A helical phenylalanine on the target, ringed by side chains from two binder loops, is the landmark of this site. The target is an EthD family reductase from Bacillus sp. EB106-08-02-XG196, possibly just one domain of it, and the binder is a 124-residue nanobody. All structures and binding outcomes here are computed predictions, not measurements.

Target sequence: MAKMVIMYEEPTDKEKFDQHYFDVHVPLGRKIPNIIKDSVHRVVDSQNTNLNFYLMTILEFENMEKLQEAFANPKQNK

Starting binder: QVQLVESGGGLVQAGGSLRLSCAASGRTSSINVMGWFRQAPGKEREFVAAIILGAGLTYYADSVKGRFTISRDNAKNTVYLQMNSLKPEDTAVYYCAAQIFLGSVTDEENYDYWGQGTQVTVSS

Predicted complex (target, then binder):
């Protein structure tokens, strides 16, 4: 089991970010192969850092090879 | 919110090396992927290399594997493409691009910001 964690920093316009993330990015992300599970988490607070995180996405894959293959894939099913 | 500026292009002999830089400015901490694409005259723009910044995972087109290396500085503001063993076929305008929202690194549609391009010319 392998997981990719993606952190998104607090945007200048939260409503515009959310609209784009869920209306544009999520549909495009569904074209990424090999994803077993995905979850999206609102970051409540960021402590002990100068970075203000806003949203965290976790993508689960069967293994590291399937994870790496998923993001490099000009040869996956077009 | 993000601007990308490429530099380091030029004319080089076959077998030579160049290092391209892509300087990002603006909200650079929002960037999840930095990538390089190239377009030769009369051809479609093609993927060259990318790095997923959080994980440090790197990706290369088959045509450049073993010759090109993508890297970044620790500040996450600049990404480099080291191009070794250059061939005339590598002649193209090279574009830096960035994804805010992580997707496939090879698909142009996933890149939200693009640089102006820098010319690389490899003479025989």
């Amino acid at each position: 089991m392998a997981k990719m964690v993606i952190m998104y920093e607090e945007p200048t316009d939260k409503e515009k970010f959310d609209q784009h993330y869920f209306d544009v990015h999520v549909p495009l992300g569904r074209k990424i192969p090999n994803i077993i599970k995905d979850s999206v988490h609102r970051v409540v607070d960021s402590q002990n850092t100068n970075l203000n995180f806003y949203l965290m996405t976790i993508l689960e894959f069967e293994n590291m090879e399937k994870l790496q293959e998923a993001f490099a894939n000009p040869k996956q099913n077009k | 919110q993000v601007q990308l500026v490429e530099s380091g292009g030029g004319l080089v002999q076959a077998g030579g090396s160049l290092r391209l830089s892509c300087a990002a400015s603006g909200r650079t901490s929002s960037i999840n992927v930095m990538g390089w694409f190239r377009q030769a005259p009369g051809k479609e723009r093609e993927f060259v290399a990318a790095i997923i910044l959080g994980a440090g995972l790197t990706y290369y087109a088959d045509s450049v594997k073993g010759r090109f290396t993508i890297s970044r500085d620790n500040a996450k503001n600049t990404v480099y493409l080291q191009m070794n063993s250059l061939k005339p076929e590598d002649t193209a305008v090279y574009y830096c691009a960035a994804q805010i929202f992580l997707g496939s690194v090879t698909d142009e549609e996933n890149y939200d910001y693009w640089g102006q391009g820098t010319q690389v010319t490899v003479s025989s």

Numbering is sequential along each chain and follows no antibody scheme. The landmark is target Phe71, contacted by binder Ile52 and Tyr59 in CDR2 and Leu102 and Val105 in CDR3. Each candidate is built on and compared with the reference, the best design so far.

## Candidate 1: Phe101Asp/Leu102Trp/Gly103Ile

If these CDR3 swaps are made, the binder is predicted to bind worse. In the reference, Phe101 sits among target Tyr8, Phe17, His20, Tyr21 and His25, while Leu102 lies against target Met4, Ile6 and Phe71. Gly103 only grazes the surface. The candidate has no reliable pose. A charge in the aromatic pocket or added bulk beside it could be responsible, but the swaps are not separated.

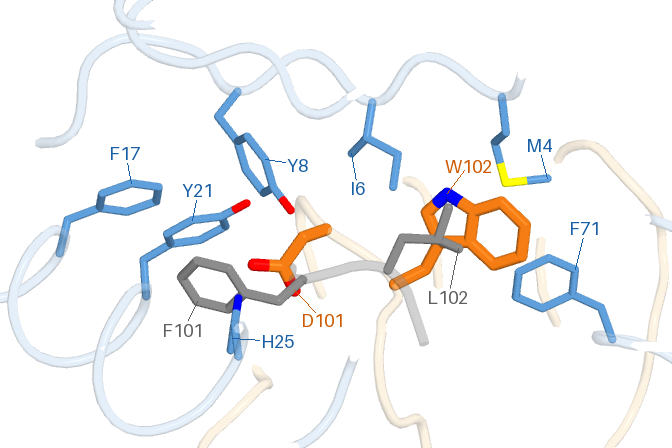
Leu102Trp and Phe101Asp with target Met4, Ile6, Tyr8, Phe17, Tyr21, His25 and Phe71; old side chains are gray, new ones orange and target residues blue. Here and below, any dashes link polar atoms that lie close in one sampled model; the text follows the consensus of the predictions, so the two can differ.

## Candidate 2: Ile100Leu

Honestly, Ile100Leu looks like a wash for predicted binding. Either isomer at this CDR3 position just brushes target Tyr8, and the reference keeps isoleucine.

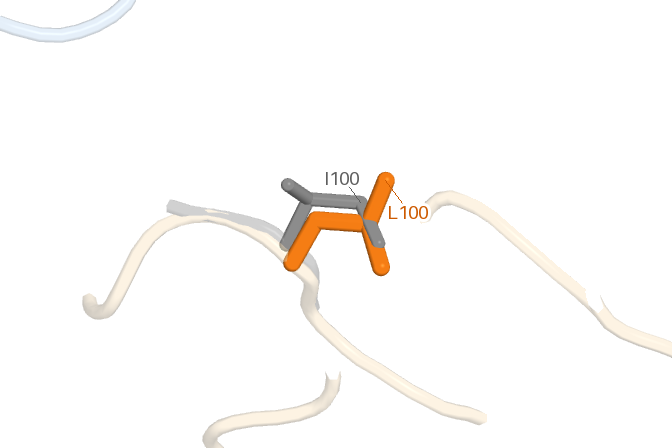
Ile100Leu, with no target residue near enough to draw.

## Candidate 3: Thr106Asn

Thr106Asn likely makes a tighter binder in the model. In CDR3, threonine rests on target Pro74. Asparagine instead lies against target Ala72, Asn73 and Gln76, hydrogen bonding to the Asn73 backbone and to Asn77. Binder Asp62 also gains a backbone hydrogen bond with Asn77. An amide, able to donate and accept, seems suited to this polar loop. This becomes the reference.

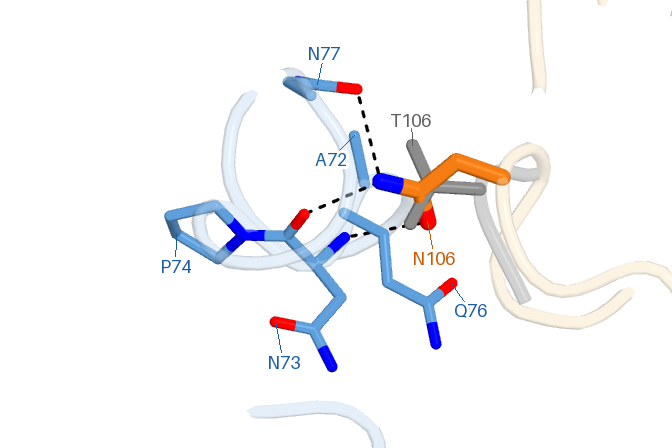
Thr106Asn with target Ala72, Asn73, Pro74, Gln76 and Asn77.

## Candidate 4: Asn106Asp

Flag on Asn106Asp: possible loss of predicted affinity. Aspartate keeps target Ala72 and the bond to the Asn73 backbone, but packs less widely, and the bonds from binder positions 106 and 62 to target Asn77 disappear. Trading the amide's donor group for a charge may be the cost. Asn106 stays.

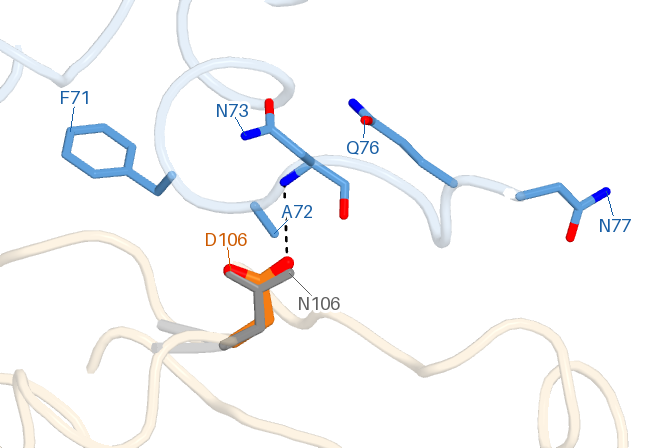
Asn106Asp with target Phe71, Ala72, Asn73, Gln76 and Asn77.

## Candidate 5: Ile100Tyr/Phe101Gly/Gly103Ser

The sequence containing these swaps is predicted to bind more loosely. No dependable pose emerges. Positions 100 and 103 make only glancing contact in the reference, so stripping the Phe101 ring from the target's aromatic pocket is the natural suspect, though it is not isolated. The reference stands.

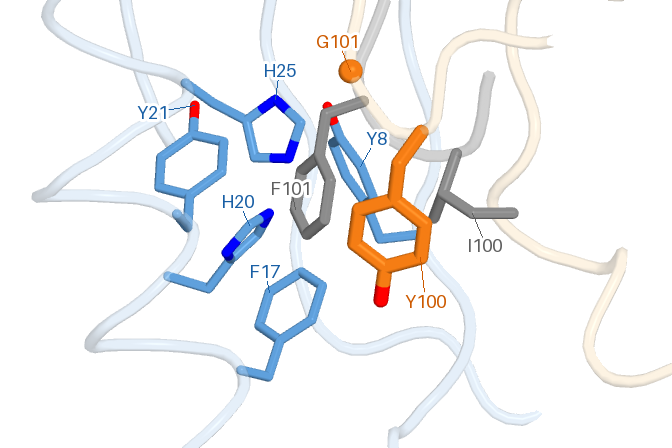
Phe101Gly and Ile100Tyr with target Tyr8, Phe17, His20, Tyr21 and His25.

## Candidate 6: Asn32Gln/Gly103Leu/Ser104Ile

This mutant should, by prediction, bind far more avidly than the reference. All the old residues merely skim the target. In CDR1, the longer Gln32 hydrogen bonds to the target Met7 backbone and packs against Tyr8. In CDR3, Leu103 meets target His25 and Leu28, and Ile104 covers Ile32, Phe71 and Ala72.

Backbone hydrogen bonds from binder Ser30 to target Glu9 and from binder Leu102 to target His25 are lost. Newly buried nonpolar surface plausibly outweighs them, although the credit belongs to the set. All three swaps enter the reference.

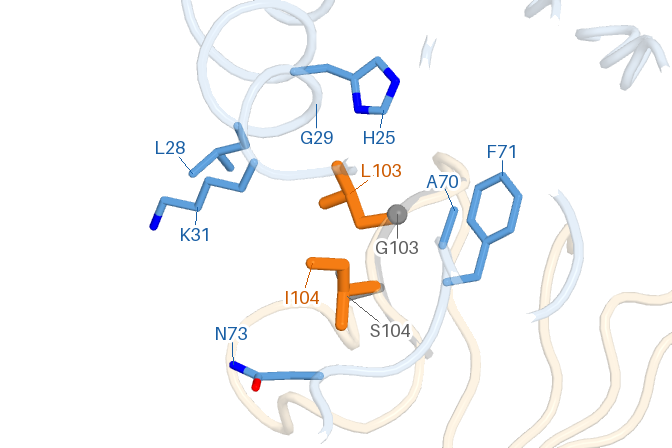
Ser104Ile and Gly103Leu with target His25, Leu28, Gly29, Lys31, Ala70, Phe71 and Asn73.

## Candidate 7: Ile104Val

If Ile104Val is made, the binder is expected to bind about equally well. Valine keeps target Phe71 and Ala72 and trades Ile32 for Asn73, suggesting that isoleucine's extra carbon is dispensable. The reference retains Ile104.

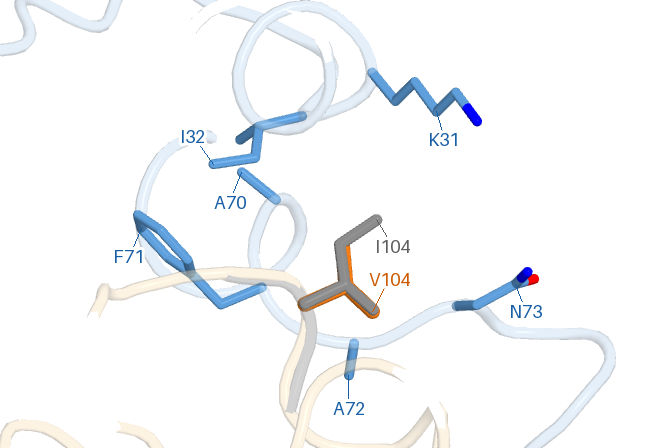
Ile104Val with target Lys31, Ile32, Ala70, Phe71, Ala72 and Asn73.

## Candidate 8: Val105Thr

Val105Thr looks like a step backward for predicted binding. Both residues pack against target Phe71 and pair with it backbone to backbone, and threonine adds another hydrogen bond to that backbone. The extra bond may not repay the cost of removing water from a hydroxyl beside the ring. Val105 stays.

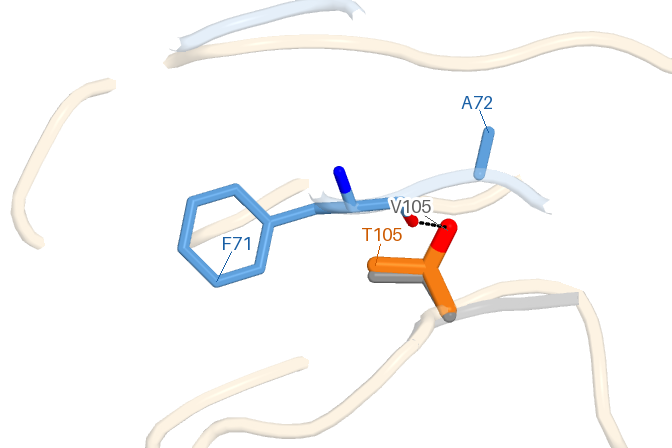
Val105Thr with target Phe71 and Ala72.

## Candidate 9: Leu102Glu

Leu102Glu likely makes a far looser binder in the model. Leucine occupies the hydrophobic patch of target Met4, Ile6 and Phe71, and with glutamate no trustworthy pose remains. The patch presumably cannot compensate a buried carboxylate. Leu102 is kept.

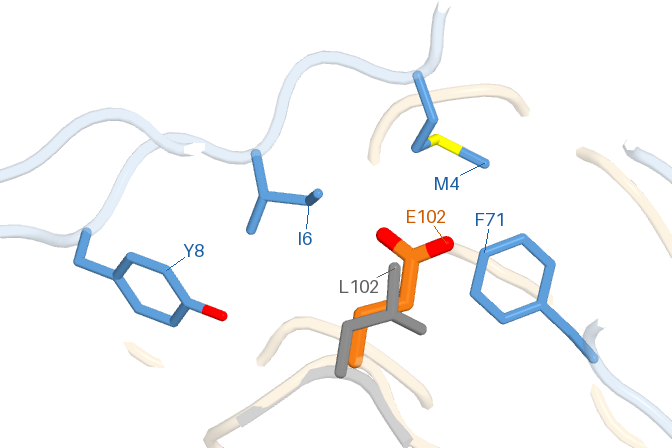
Leu102Glu, laid onto the earlier design's pose, with target Met4, Ile6, Tyr8 and Phe71.

## Candidate 10: Ser29Tyr

Flag on Ser29Tyr: possibly no change in predicted affinity. This CDR1 serine hydrogen bonds to target Glu9 and touches Leu51, whereas tyrosine simply packs against both. Binder Leu57 also loses its packing on target Gln68. The ring may make up for the lost contacts, or they may matter little. Ser29 stays.

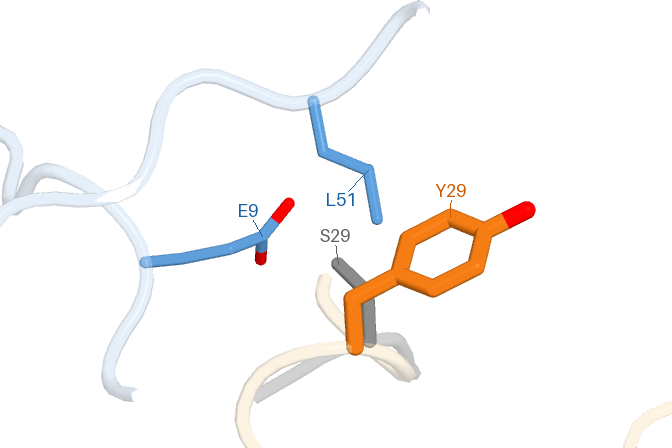
Ser29Tyr with target Glu9 and Leu51.

## Candidate 11: Gln32Leu/Asn106Asp/Asp107Glu

The sequence containing these swaps is predicted to bind much more loosely. Leu32 packs against target Ile6 and Tyr8 but lacks glutamine's bond to the Met7 backbone. Asp106 loses target Asn77 and gains a further bond to Asn73, which Glu107 also reaches, where Asp107 only grazed Gln76. Asn106Asp was unfavorable alone and may contribute, but the other shares are unknown. None is carried forward.

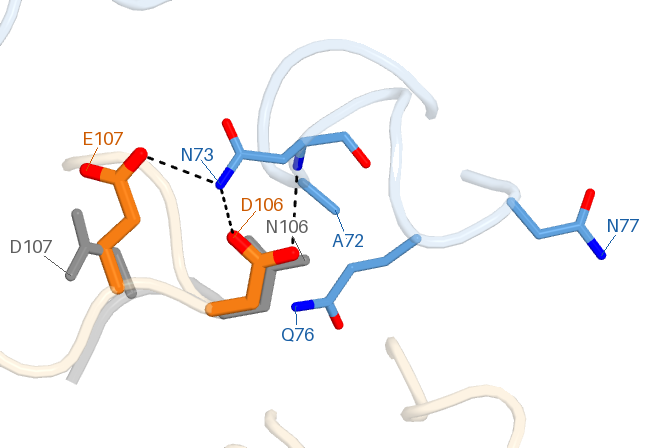
Asn106Asp and Asp107Glu with target Ala72, Asn73, Gln76 and Asn77.

## Candidate 12: Phe101Lys

The Phe101Lys mutant should, by prediction, bind far less avidly than the reference. With lysine replacing the ring among target Tyr8, Phe17, His20, Tyr21 and His25, the complex has no convincing pose. This lone swap suggests that the pocket needs a broad nonpolar face, which a flexible, charged chain cannot supply. Phe101 stays.

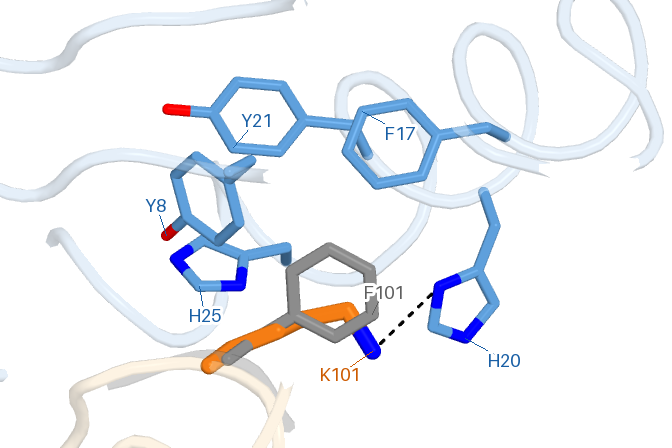
Phe101Lys with target Tyr8, Phe17, His20, Tyr21 and His25.

## Candidate 13: Ile100Leu

If Ile100Leu is made on the current reference, the binder is predicted to bind better. Position 100 still only brushes target Tyr8. Meanwhile, binder Arg27 loses its salt bridge to target Glu9 and its bond to the Glu10 backbone, and binder Leu57 eases off target Gln68. The contacts do not explain the gain, and the same swap was neutral in an earlier background. Leu100 joins the reference.

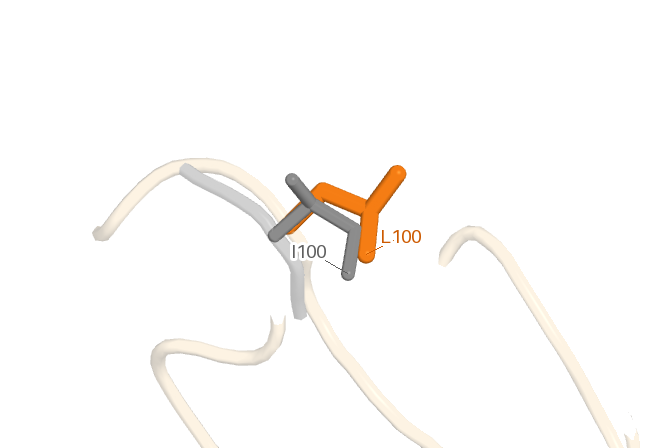
Ile100Leu, with no target residue within drawing distance.

## Candidate 14: Leu57Glu

Leu57Glu looks like a large step backward for predicted binding. This CDR2 leucine lightly touches target Met4, Met64, Leu67 and Gln68, and glutamate does likewise except at Met4. So small a contact change hardly explains the drop, though a charge beside mostly nonpolar residues may be costly. Leu57 stays.

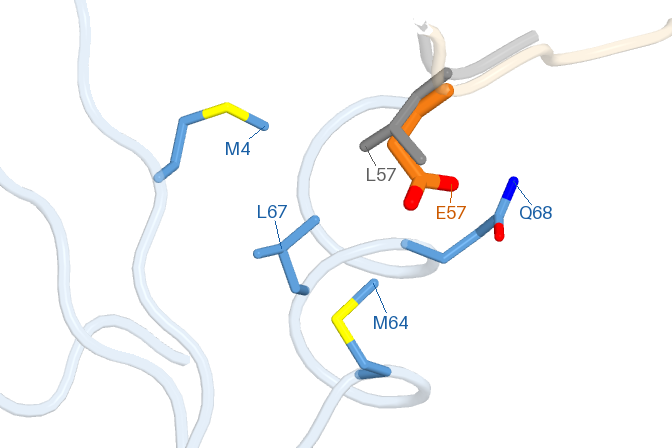
Leu57Glu with target Met4, Met64, Leu67 and Gln68.

## Candidate 15: Ile52Val

Ile52Val likely makes a looser binder in the model. Isoleucine reaches from CDR2 to target Phe71, while valine, apparently too short, holds no lasting contact. Bonds return from binder Arg27 to target Glu10 and from binder Asp62 to target Asn77, without making up the difference. Ile52 is kept.

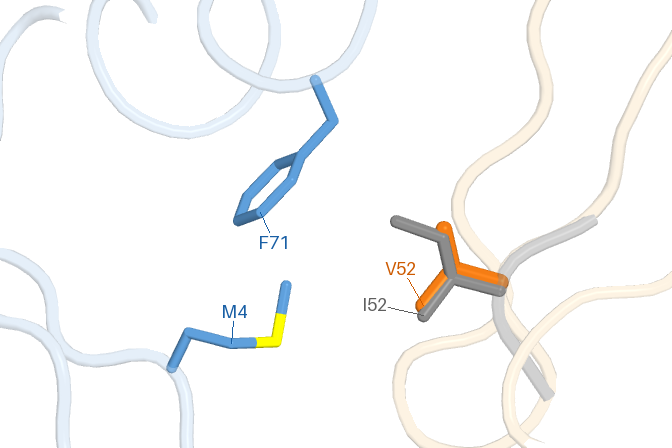
Ile52Val with target Met4 and Phe71.

## Candidate 16: Ile104Pro

Flag on Ile104Pro: predicted affinity possibly unchanged. Proline keeps target Ile32 and Phe71 but drops Ala72, and binder Val105 stops packing on Phe71. Binder Arg27 regains target Glu9 and Glu10, and binder Gln32 picks up target Ile6. These shifts may balance out. The reference keeps Ile104.

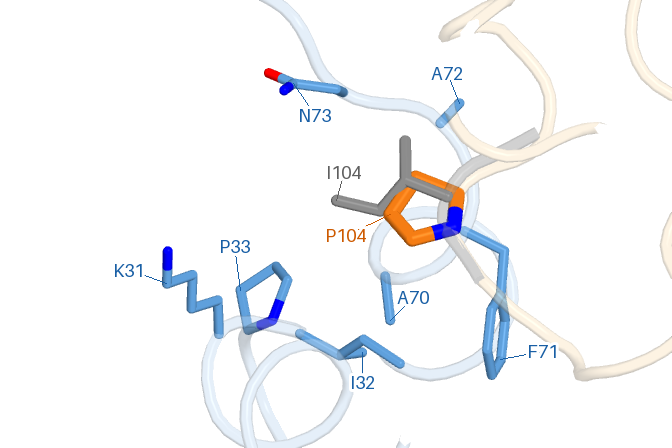
Ile104Pro with target Lys31, Ile32, Pro33, Ala70, Phe71, Ala72 and Asn73.

## Candidate 17: Ile104Val

The sequence containing Ile104Val, now alongside Leu100, is predicted to bind about as tightly as the reference. Valine again holds target Phe71 and Ala72 without Ile32, while binder Arg27 and Asp62 recover their bonds to target Glu10 and Asn77. Nonpolar contact with Phe71 seems sufficient here. The reference is unchanged.

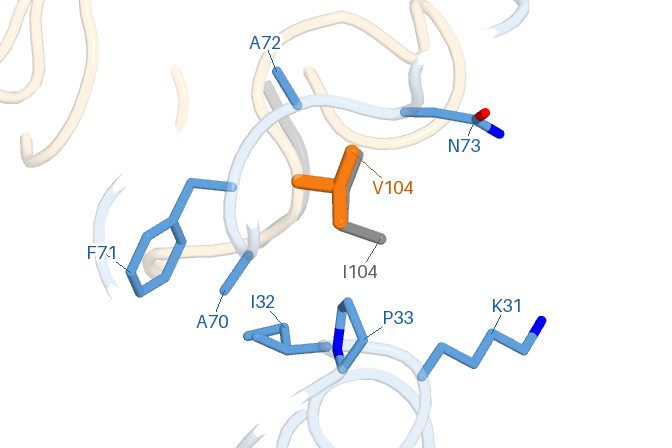
Ile104Val with target Lys31, Ile32, Pro33, Ala70, Phe71, Ala72 and Asn73.

## Candidate 18: Leu102Val/Leu103Phe/Ile104Thr

This mutant should, by prediction, bind far less avidly than the reference. Val102 still touches target Ile6 and Phe71, and Phe103 adds Gly29 to His25 and Leu28. Thr104 keeps Phe71 but loses Ile32 and Ala72. Binder Ala55 leaves target Met4, while binder Arg27 and Asp107 gain bonds to target Glu10 and Asn73. Poorer fit or a hydroxyl on the hydrophobic surface could explain the loss, with no single swap identifiable as the cause. The set is dropped.

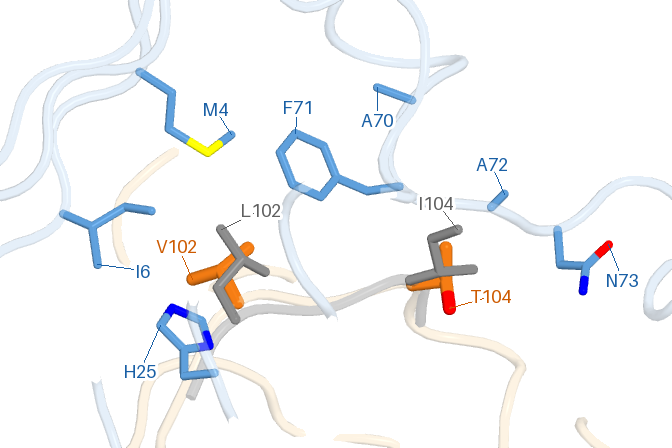
Leu102Val and Ile104Thr with target Met4, Ile6, His25, Ala70, Phe71, Ala72 and Asn73.

## Candidate 19: Arg27Lys/Leu57Arg/Phe101Leu

If these swaps are made, the binder is predicted to bind far worse. Lys27 loses arginine's contact with target Thr12. Arg57 packs against target Leu67 and Gln68 and hydrogen bonds to the latter. Leu101 keeps target Tyr8 and His25 but misses Phe17, His20 and Tyr21. An underfilled pocket and another charge at position 57 both fit earlier results, but their effects cannot be separated. The reference stands.

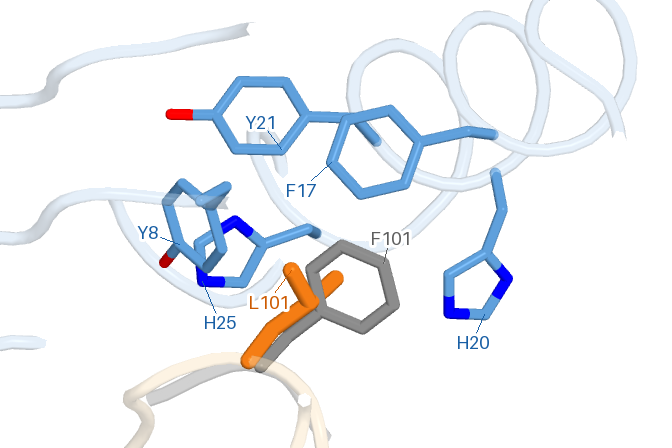
Phe101Leu with target Tyr8, Phe17, His20, Tyr21 and His25.

## What the target wants

The best design is candidate 13, carrying Asn32Gln/Ile100Leu/Gly103Leu/Ser104Ile/Thr106Asn. It has a confidently modelled interface and is predicted to bind far better than the start.

Final binder: QVQLVESGGGLVQAGGSLRLSCAASGRTSSIQVMGWFRQAPGKEREFVAAIILGAGLTYYADSVKGRFTISRDNAKNTVYLQMNSLKPEDTAVYYCAAQLFLLIVNDEENYDYWGQGTQVTVSS

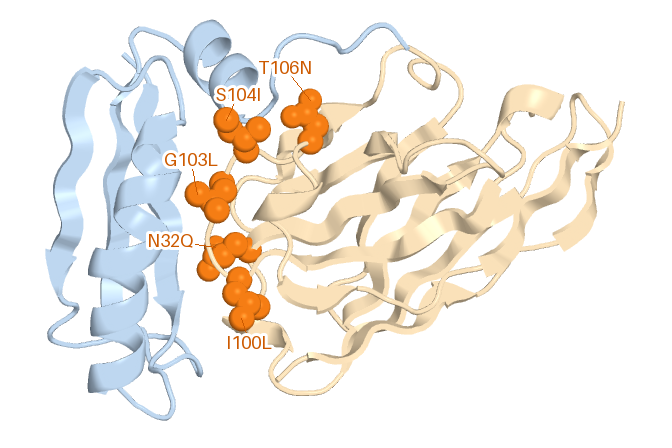
The whole final complex, with the target pale blue, the binder pale orange and side chains that differ from the start as orange spheres.

The predictions favor a hydrophobic run in CDR3. Binder Phe101 fills the aromatic pocket, Leu102 covers target Ile6 and Phe71, and Leu103 meets target His25 and Leu28. Position 104 accepts isoleucine, valine or proline against target Phe71, while position 105 prefers valine to threonine. CDR2 is best with the reach of Ile52 and a nonpolar Leu57, alongside Tyr59, which was never varied.

Amides are favored at the edges: Asn106 against the target's Asn73 loop, and Gln32 at the Met7 backbone, though Gln32, like Leu103, was introduced only as part of a set. Position 29 takes serine or tyrosine, and the benefit of Leu100 appears to depend on its background.

The predictions argue against lysine at 101, glutamate at 57 or 102, aspartate at 106 and a shorter side chain at 52. Every candidate that replaces Phe101 fares worse, and an added hydrogen bond does not reliably compensate for lost nonpolar character.